An exposed β-strand poses a two-part chemical problem: a binder has to satisfy its backbone hydrogen-bonding groups while also fitting the mix of greasy and polar side chains around it. The site here, on an acyl-CoA thioesterase from Balneatrix alpica, combines such a strand with part of a helix and the N-terminal loop. The binder is an 86-residue minibinder. All structures and binding outcomes below come from computational prediction, not from measurement.

Target sequence: MPRLRLTLPTLPFHSLIRVQIQDINYGNHLSNGALLNLLHELRVRWLSAGGFSEMDLGGCGMILADVAIQFRAEAFYADELEGSLGVSELDQHGCVLQYRLRRCQDQQEVALAQSSILAFDYQSRGKAPLPPAFAAYCRQFKTD

Starting binder: SYKITININPDTGKIRPDLELRRKLQEKYGHVQIAAIAQDGEFLILILVNGKEFEFPADEEEYVDEDGEEWIAVSAEVTPEDLENQ

Computed backbone of the complex, before any changes:
Amino acid sequence: MPRLRLTLPTLPFHSLIRVQIQDINYGNHLSNGALLNLLHELRVRWLSAGGFSEMDLGGCGMILADVAIQFRAEAFYADELEGSLGVSELDQHGCVLQYRLRRCQDQQEVALAQSSILAFDYQSRGKAPLPPAFAAYCRQFKTD
Amino acid sequence: SYKITININPDTGKIRPDLELRRKLQEKYGHVQIAAIAQDGEFLILILVNGKEFEFPADEEEYVDEDGEEWIAVSAEVTPEDLENQ
Repeated sequence: MPRLRLTLPTLPFHSLIRVQIQDINYGNHLSNGALLNLLHELRVRWLSAGGFSEMDLGGCGMILADVAIQFRAEAFYADELEGSLGVSELDQHGCVLQYRLRRCQDQQEVALAQSSILAFDYQSRGKAPLPPAFAAYCRQFKTD
Repeated sequence: SYKITININPDTGKIRPDLELRRKLQEKYGHVQIAAIAQDGEFLILILVNGKEFEFPADEEEYVDEDGEEWIAVSAEVTPEDLENQ
């Protein structure tokens, strides 16, 4: 077996997500687009738990600069997935989020993902400094 | 053609996309909006905001960065024609 380690460390934020019928393509499994929507849902839940939203980080909004995914296994209708999220990097303008979706039944990793978030002022349509309250929230969820 | 890449650290699971190429594609082809770049086995998949997906055979190359960390670069060749026919 290769010695490659393909699992993330424990990510501190958790939420349970059920795969719905609208998430399924032919082949009867979670579509790639639906998986993106589940990652989006997990991110929104994490923000909401801290009193934030994608439009309001406490003085500005945010944008996604990128999303990268490694698909590991399929998920199926009515699966319960444990979604996990953590902050791997944080600077004065944004942060990097790590995500994991894992089937509750057998603990199979469905996907690993990462996204970059930038604080964004929708009025000026430009980069903004990360609000201090949000930065403090991110530090509570740092993975290293 | 363009090369798209994601870099995966096999010890930590960190994934870093090549943002320079994504930016160049969006500047030249502003109608193409990339939602995500994904690895699925031996393929890279571009997932667009409109829901379209493009699958490319990928090459993997292991390398060690300047700090001694191991990475796997997963890359594929993409042509402008691949993206214009969405």

At the start, binder residues 36 to 40, in the third strand, run along target V67 to F71, with I37 and Q39 pairing backbone to backbone. Each candidate makes one substitution in the parent sequence, meaning the best design so far.

## Candidate 1: I15Y

Variant I15Y has lower predicted affinity for the target than the parent sequence. In the binder's second strand, I15 rests against target A68 and I69. Tyrosine keeps A68 and the backbone bond to Q114, and adds contacts including a hydrogen bond to the Q70 backbone, but loses I69. The ring probably fits less well than a compact aliphatic group.

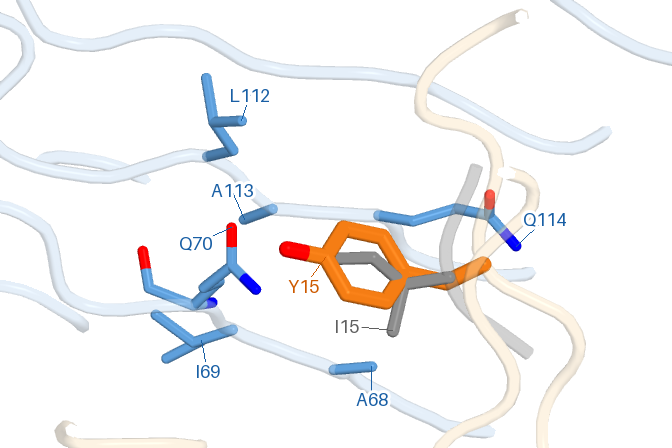
I15Y beside target A68, I69, Q70 and L112 to Q114, with the old side chain gray, the new one orange and target residues blue. These views use one predicted model apiece and draw its polar contacts as dashes; the text counts only contacts that most of the models share.

## Candidate 2: P17I

Introducing P17I into the binder increases its predicted affinity. The loop proline touches target D66 and A68, whereas isoleucine touches only D66, so the contacts do not explain the gain. Removing the proline ring may let the loop settle more comfortably. P17I is carried forward.

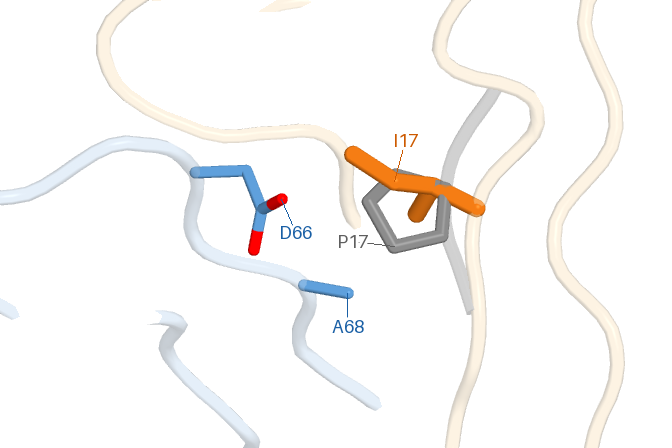
P17I with target D66 and A68.

## Candidate 3: I15L

Under I15L, interaction with the target is expected to be essentially unaffected. Leucine retains target A68, I69, A113 and the backbone bond to Q114, trading L112 for Q70. The two isomers apparently fill this space about equally well, and the parent keeps I15.

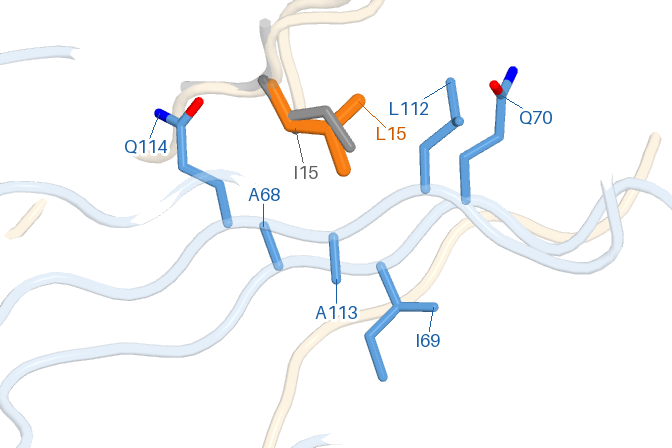
I15L among target A68, I69, Q70 and L112 to Q114.

## Candidate 4: E53F

E53F yields a binder modelled as looser than the parent. E53, in the fifth strand, lies against N32 of the target helix and hydrogen bonds to it. Phenylalanine cannot make that bond and only grazes N32, which suggests that this spot needs a suitable polar partner. E53 stays.

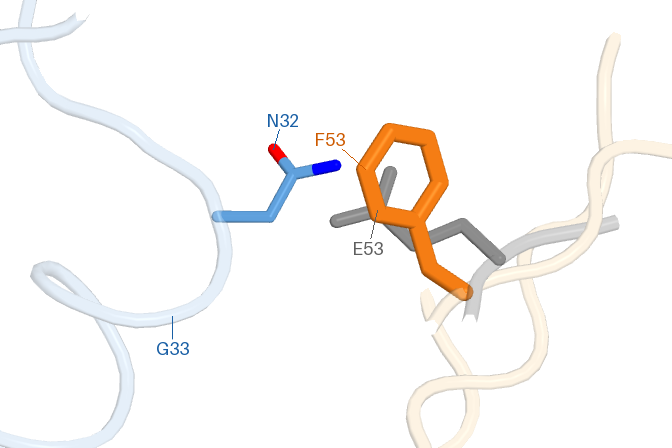
E53F near target N32 and G33.

## Candidate 5: I37L

Predicted affinity is lower for variant I37L. Both residues make the same backbone hydrogen bonds to target V67 and I69, so the contacts offer no clear cause. Isoleucine is β-branched and favors strand geometry more than leucine does, which may help hold the pairing strand in shape. I37 stays.

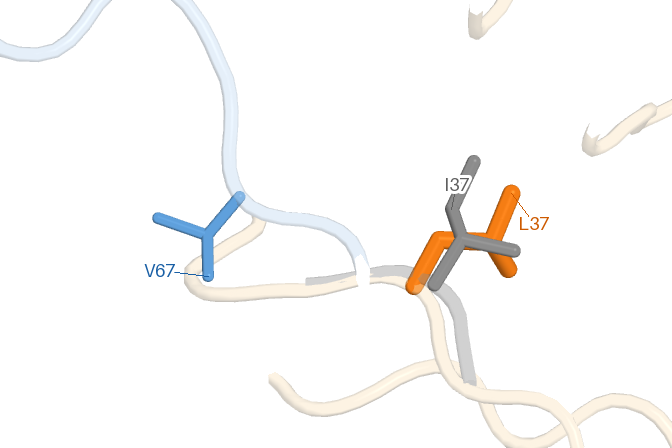
I37L opposite target V67.

## Candidate 6: I6R

Introducing I6R decreases the computed affinity. I6, in the first strand, only brushes target I69, while arginine hydrogen bonds to the I69 backbone and to Q70. Elsewhere, binder L19 loses target D66. The new bonds may not repay the cost of confining a long, charged side chain in place of a hydrophobic one, and I6 is retained.

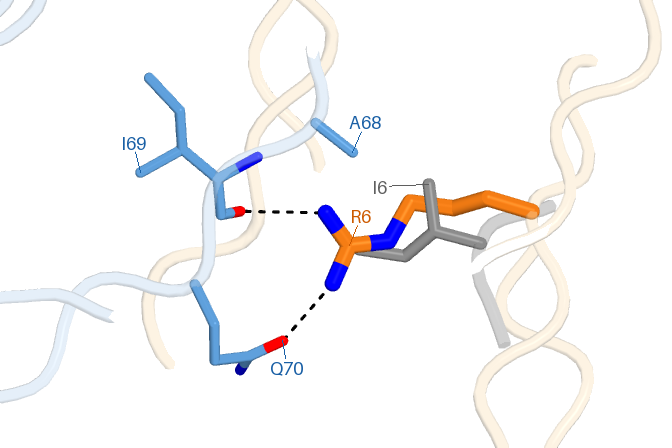
I6R alongside target A68, I69 and Q70.

## Candidate 7: E60Y

With E60Y, the modelled interaction is about as favorable as before. E60, in the sixth strand, has no persistent target contact. Tyrosine reaches target M1 and P2, while binder Q39 loses its hydrogen bond to target Q70. These changes may offset each other, or a chain terminus may be too mobile to reward packing. The parent is unchanged.

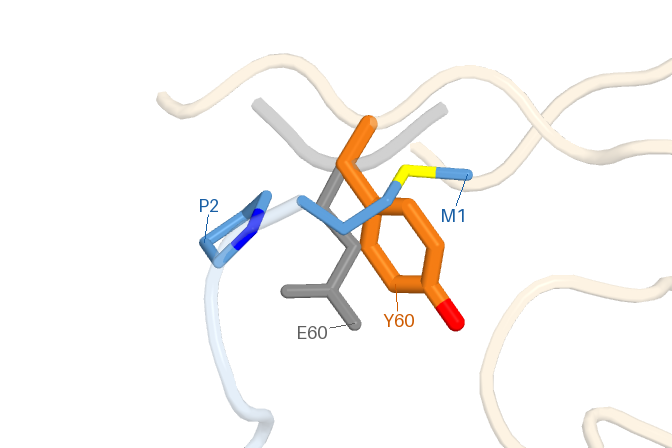
E60Y next to target M1 and P2.

## Candidate 8: E53K

E53K is predicted to give a much looser binder. Lysine still hydrogen bonds to target N32 but no longer packs against it as glutamate does. A hydrogen bond alone therefore seems insufficient. Since the neutral phenylalanine also falls short, the position may prefer negative charge, although no salt bridge shows why. E53 stays.

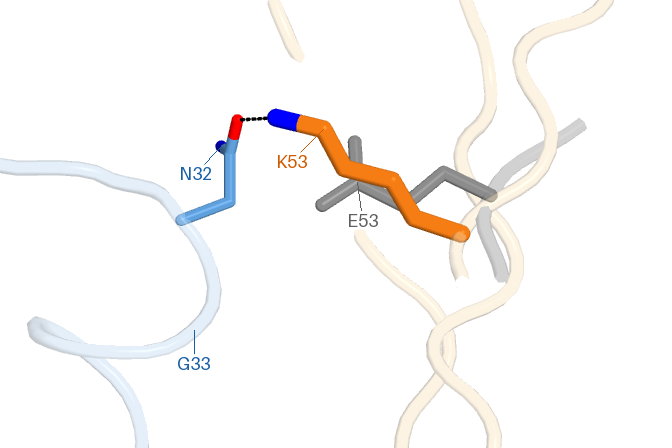
E53K near target N32 and G33.

## Candidate 9: R22N

Variant R22N is similar to the parent in predicted affinity. From the binder's first helix, R22 hydrogen bonds to the backbone of target A65, and the shorter asparagine makes no lasting contact. That bond seems to contribute little in this parent, which keeps R22.

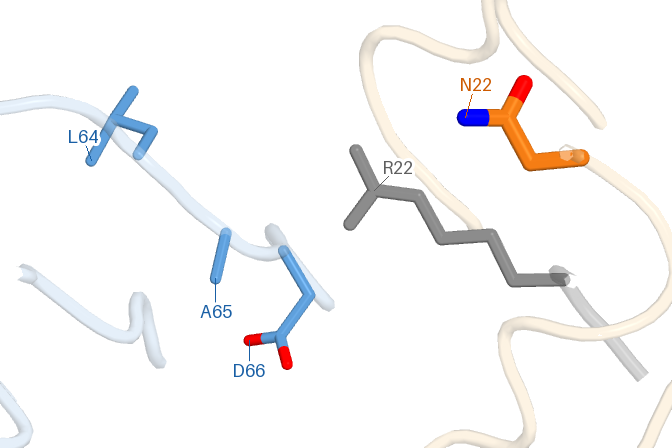
R22N near target L64, A65 and D66.

## Candidate 10: Q39E

Introducing Q39E sharply reduces predicted affinity. Q39 pairs with the backbone of target I69 and F71, and also hydrogen bonds to and lies against Q70. The glutamate variant cannot be placed on the target with confidence, so its contacts are unknown. Replacing the amide removes a hydrogen-bond donor and puts a charge beside the paired strands, either of which could be costly. Q39 stays.

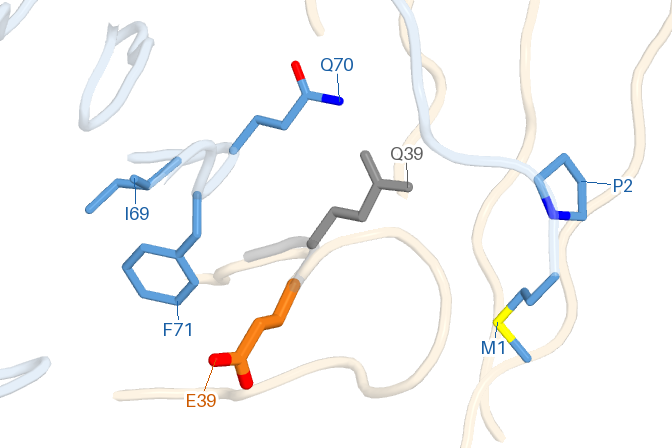
Q39E with target M1, P2, I69, Q70 and F71.

## Candidate 11: A38M

Under A38M, interaction with the target is predicted to be favored. Alanine, in the middle of the pairing strand, touches target I69 and F71. Methionine keeps both and extends to N32, plausibly filling space between the target's strand and helix with its flexible, nonpolar chain. Contacts also shift elsewhere: the backbone bond from binder I15 moves from target Q114 to Q98. A38M joins P17I in the parent.

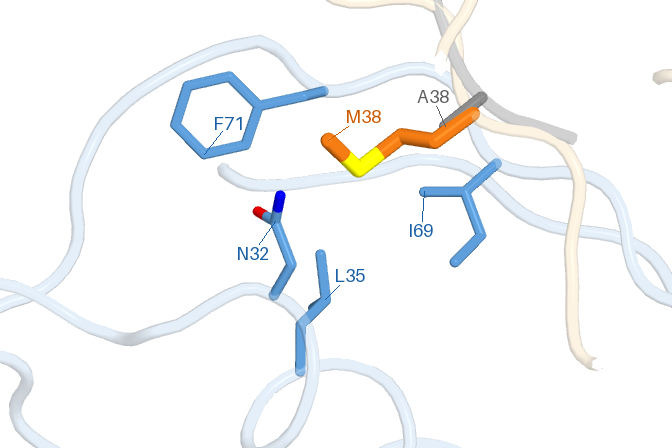
A38M among target N32, L35, I69 and F71.

## Candidate 12: I15L

I15L, applied to the parent carrying M38, yields a binder modelled as equivalent. Leucine keeps target I69 and A113, picks up A68 and Q70, and gives up packing on L112 and Q114. Its backbone bond returns from Q98 to Q114. The two arrangements appear comparable, and I15 stays.

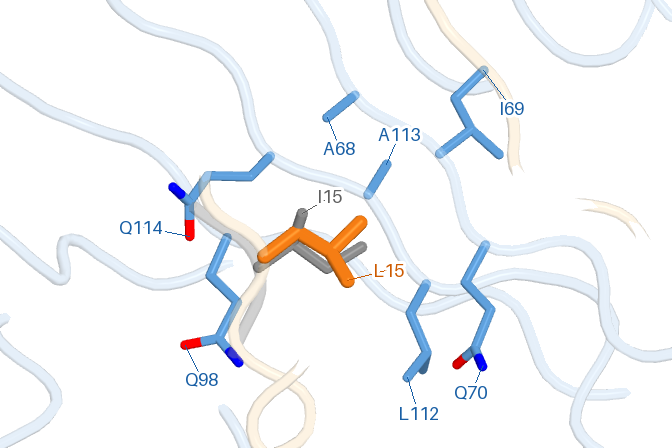
I15L with target A68, I69, Q70, Q98 and L112 to Q114.

## Candidate 13: E53D

Variant E53D has about the same predicted affinity as the parent. In place of glutamate's contacts with target N32, aspartate lies against G33 and hydrogen bonds to its backbone. This fits a preference for an acidic residue, but the binder adopts a different pose, so the two acids are not simply interchangeable. The parent keeps E53.

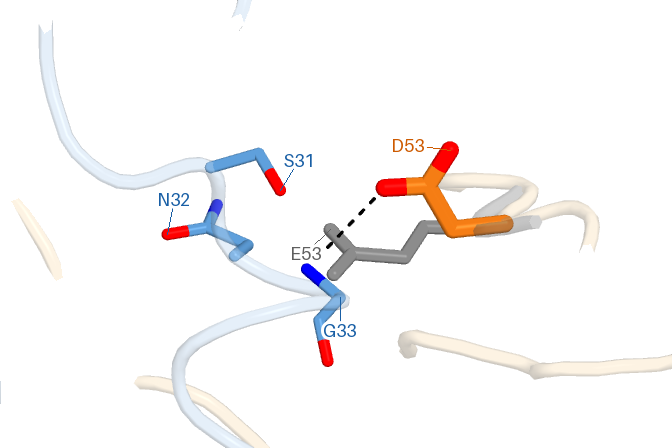
E53D near target S31, N32 and G33, with the old binder laid onto the new pose.

## Candidate 14: G13L

Introducing G13L greatly decreases the expected affinity. G13, in the second strand, lightly touches target L8, Q98 and L112. Leucine packs against target L6 and L8, but binder I8, K14 and I15 lose contacts with target Q70, Q98 and I69, respectively. The added bulk probably displaces this segment, or the backbone may need glycine's freedom. G13 stays.

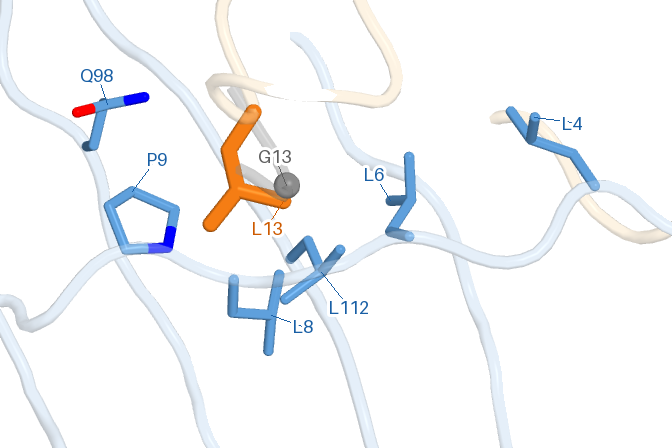
G13L among target L4, L6, L8, P9, Q98 and L112.

## Candidate 15: L19K

With L19K, the computed interaction becomes more favorable. L19, in the first helix, rests against target D66, a poor chemical match for a hydrocarbon. Lysine makes no stable target contact, while binder Q26 gains one with target A65. The benefit may come from leaving the carboxylate better solvated, or from longer-range attraction. L19K is carried forward.

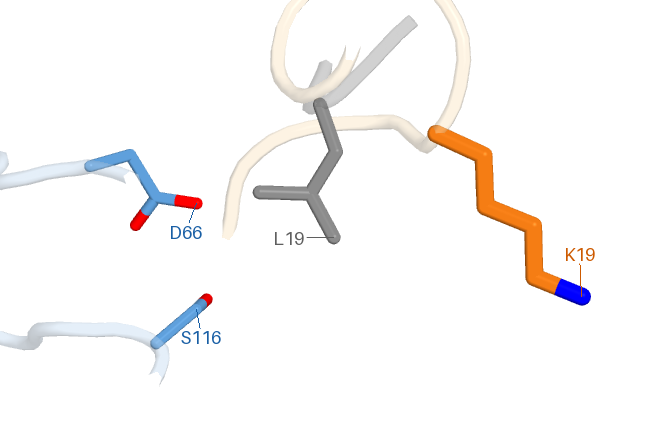
L19K near target D66 and S116.

## Candidate 16: I15L

I15L, applied to the parent carrying K19, again yields an equivalent binder in the prediction. Leucine preserves isoleucine's contacts with target I69, Q70 and L112 to Q114, along with the backbone bond to Q98, and adds A68. The extra contact brings no evident benefit, so I15 stays.

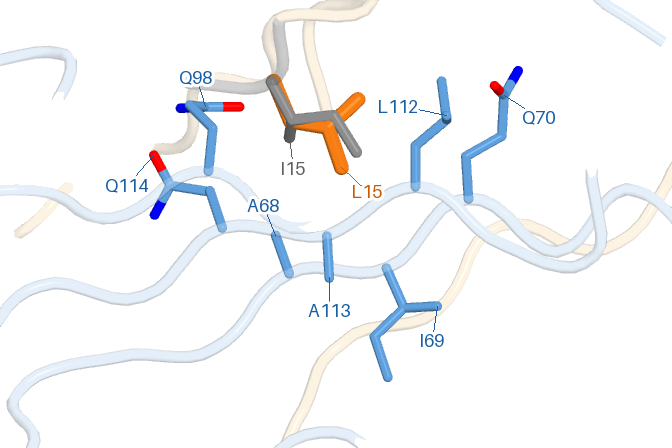
I15L surrounded by target A68, I69, Q70, Q98 and L112 to Q114.

## The resulting design

The best design overall carries P17I, L19K and A38M. It is predicted to bind far better than the starting binder, with a confidently modelled interface.

Final binder: SYKITININPDTGKIRIDKELRRKLQEKYGHVQIAAIMQDGEFLILILVNGKEFEFPADEEEYVDEDGEEWIAVSAEVTPEDLENQ

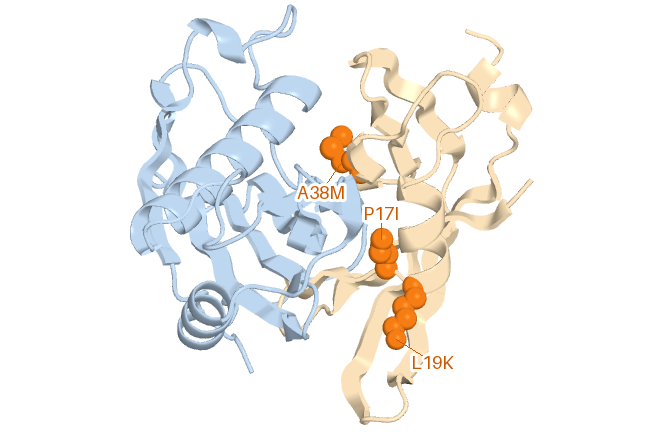
The whole final complex, with the target pale blue, the binder pale orange and side chains that differ from the start as orange spheres.

## What the target wants from a binder

The predictions favor a binder strand paired with target V67 to F71. Within it, they favor β-branched isoleucine at 37, methionine at 38 reaching target N32, I69 and F71, and neutral glutamine at 39 beside target Q70.

Around that strand, binder position 15 suits isoleucine or leucine, position 13 suits glycine, and position 53 suits an acid facing target N32 and G33. Near target D66, isoleucine is preferred to proline at 17, and lysine to leucine at 19. Positions 22 and 60 each tolerate the one substitution tried.

The predictions argue against tyrosine at 15, leucine at 37, arginine at 6 and phenylalanine at 53, and most strongly against leucine at 13, glutamate at 39 and lysine at 53. A new contact is not enough by itself, and is best judged together with its chemical match and its effect on neighboring residues.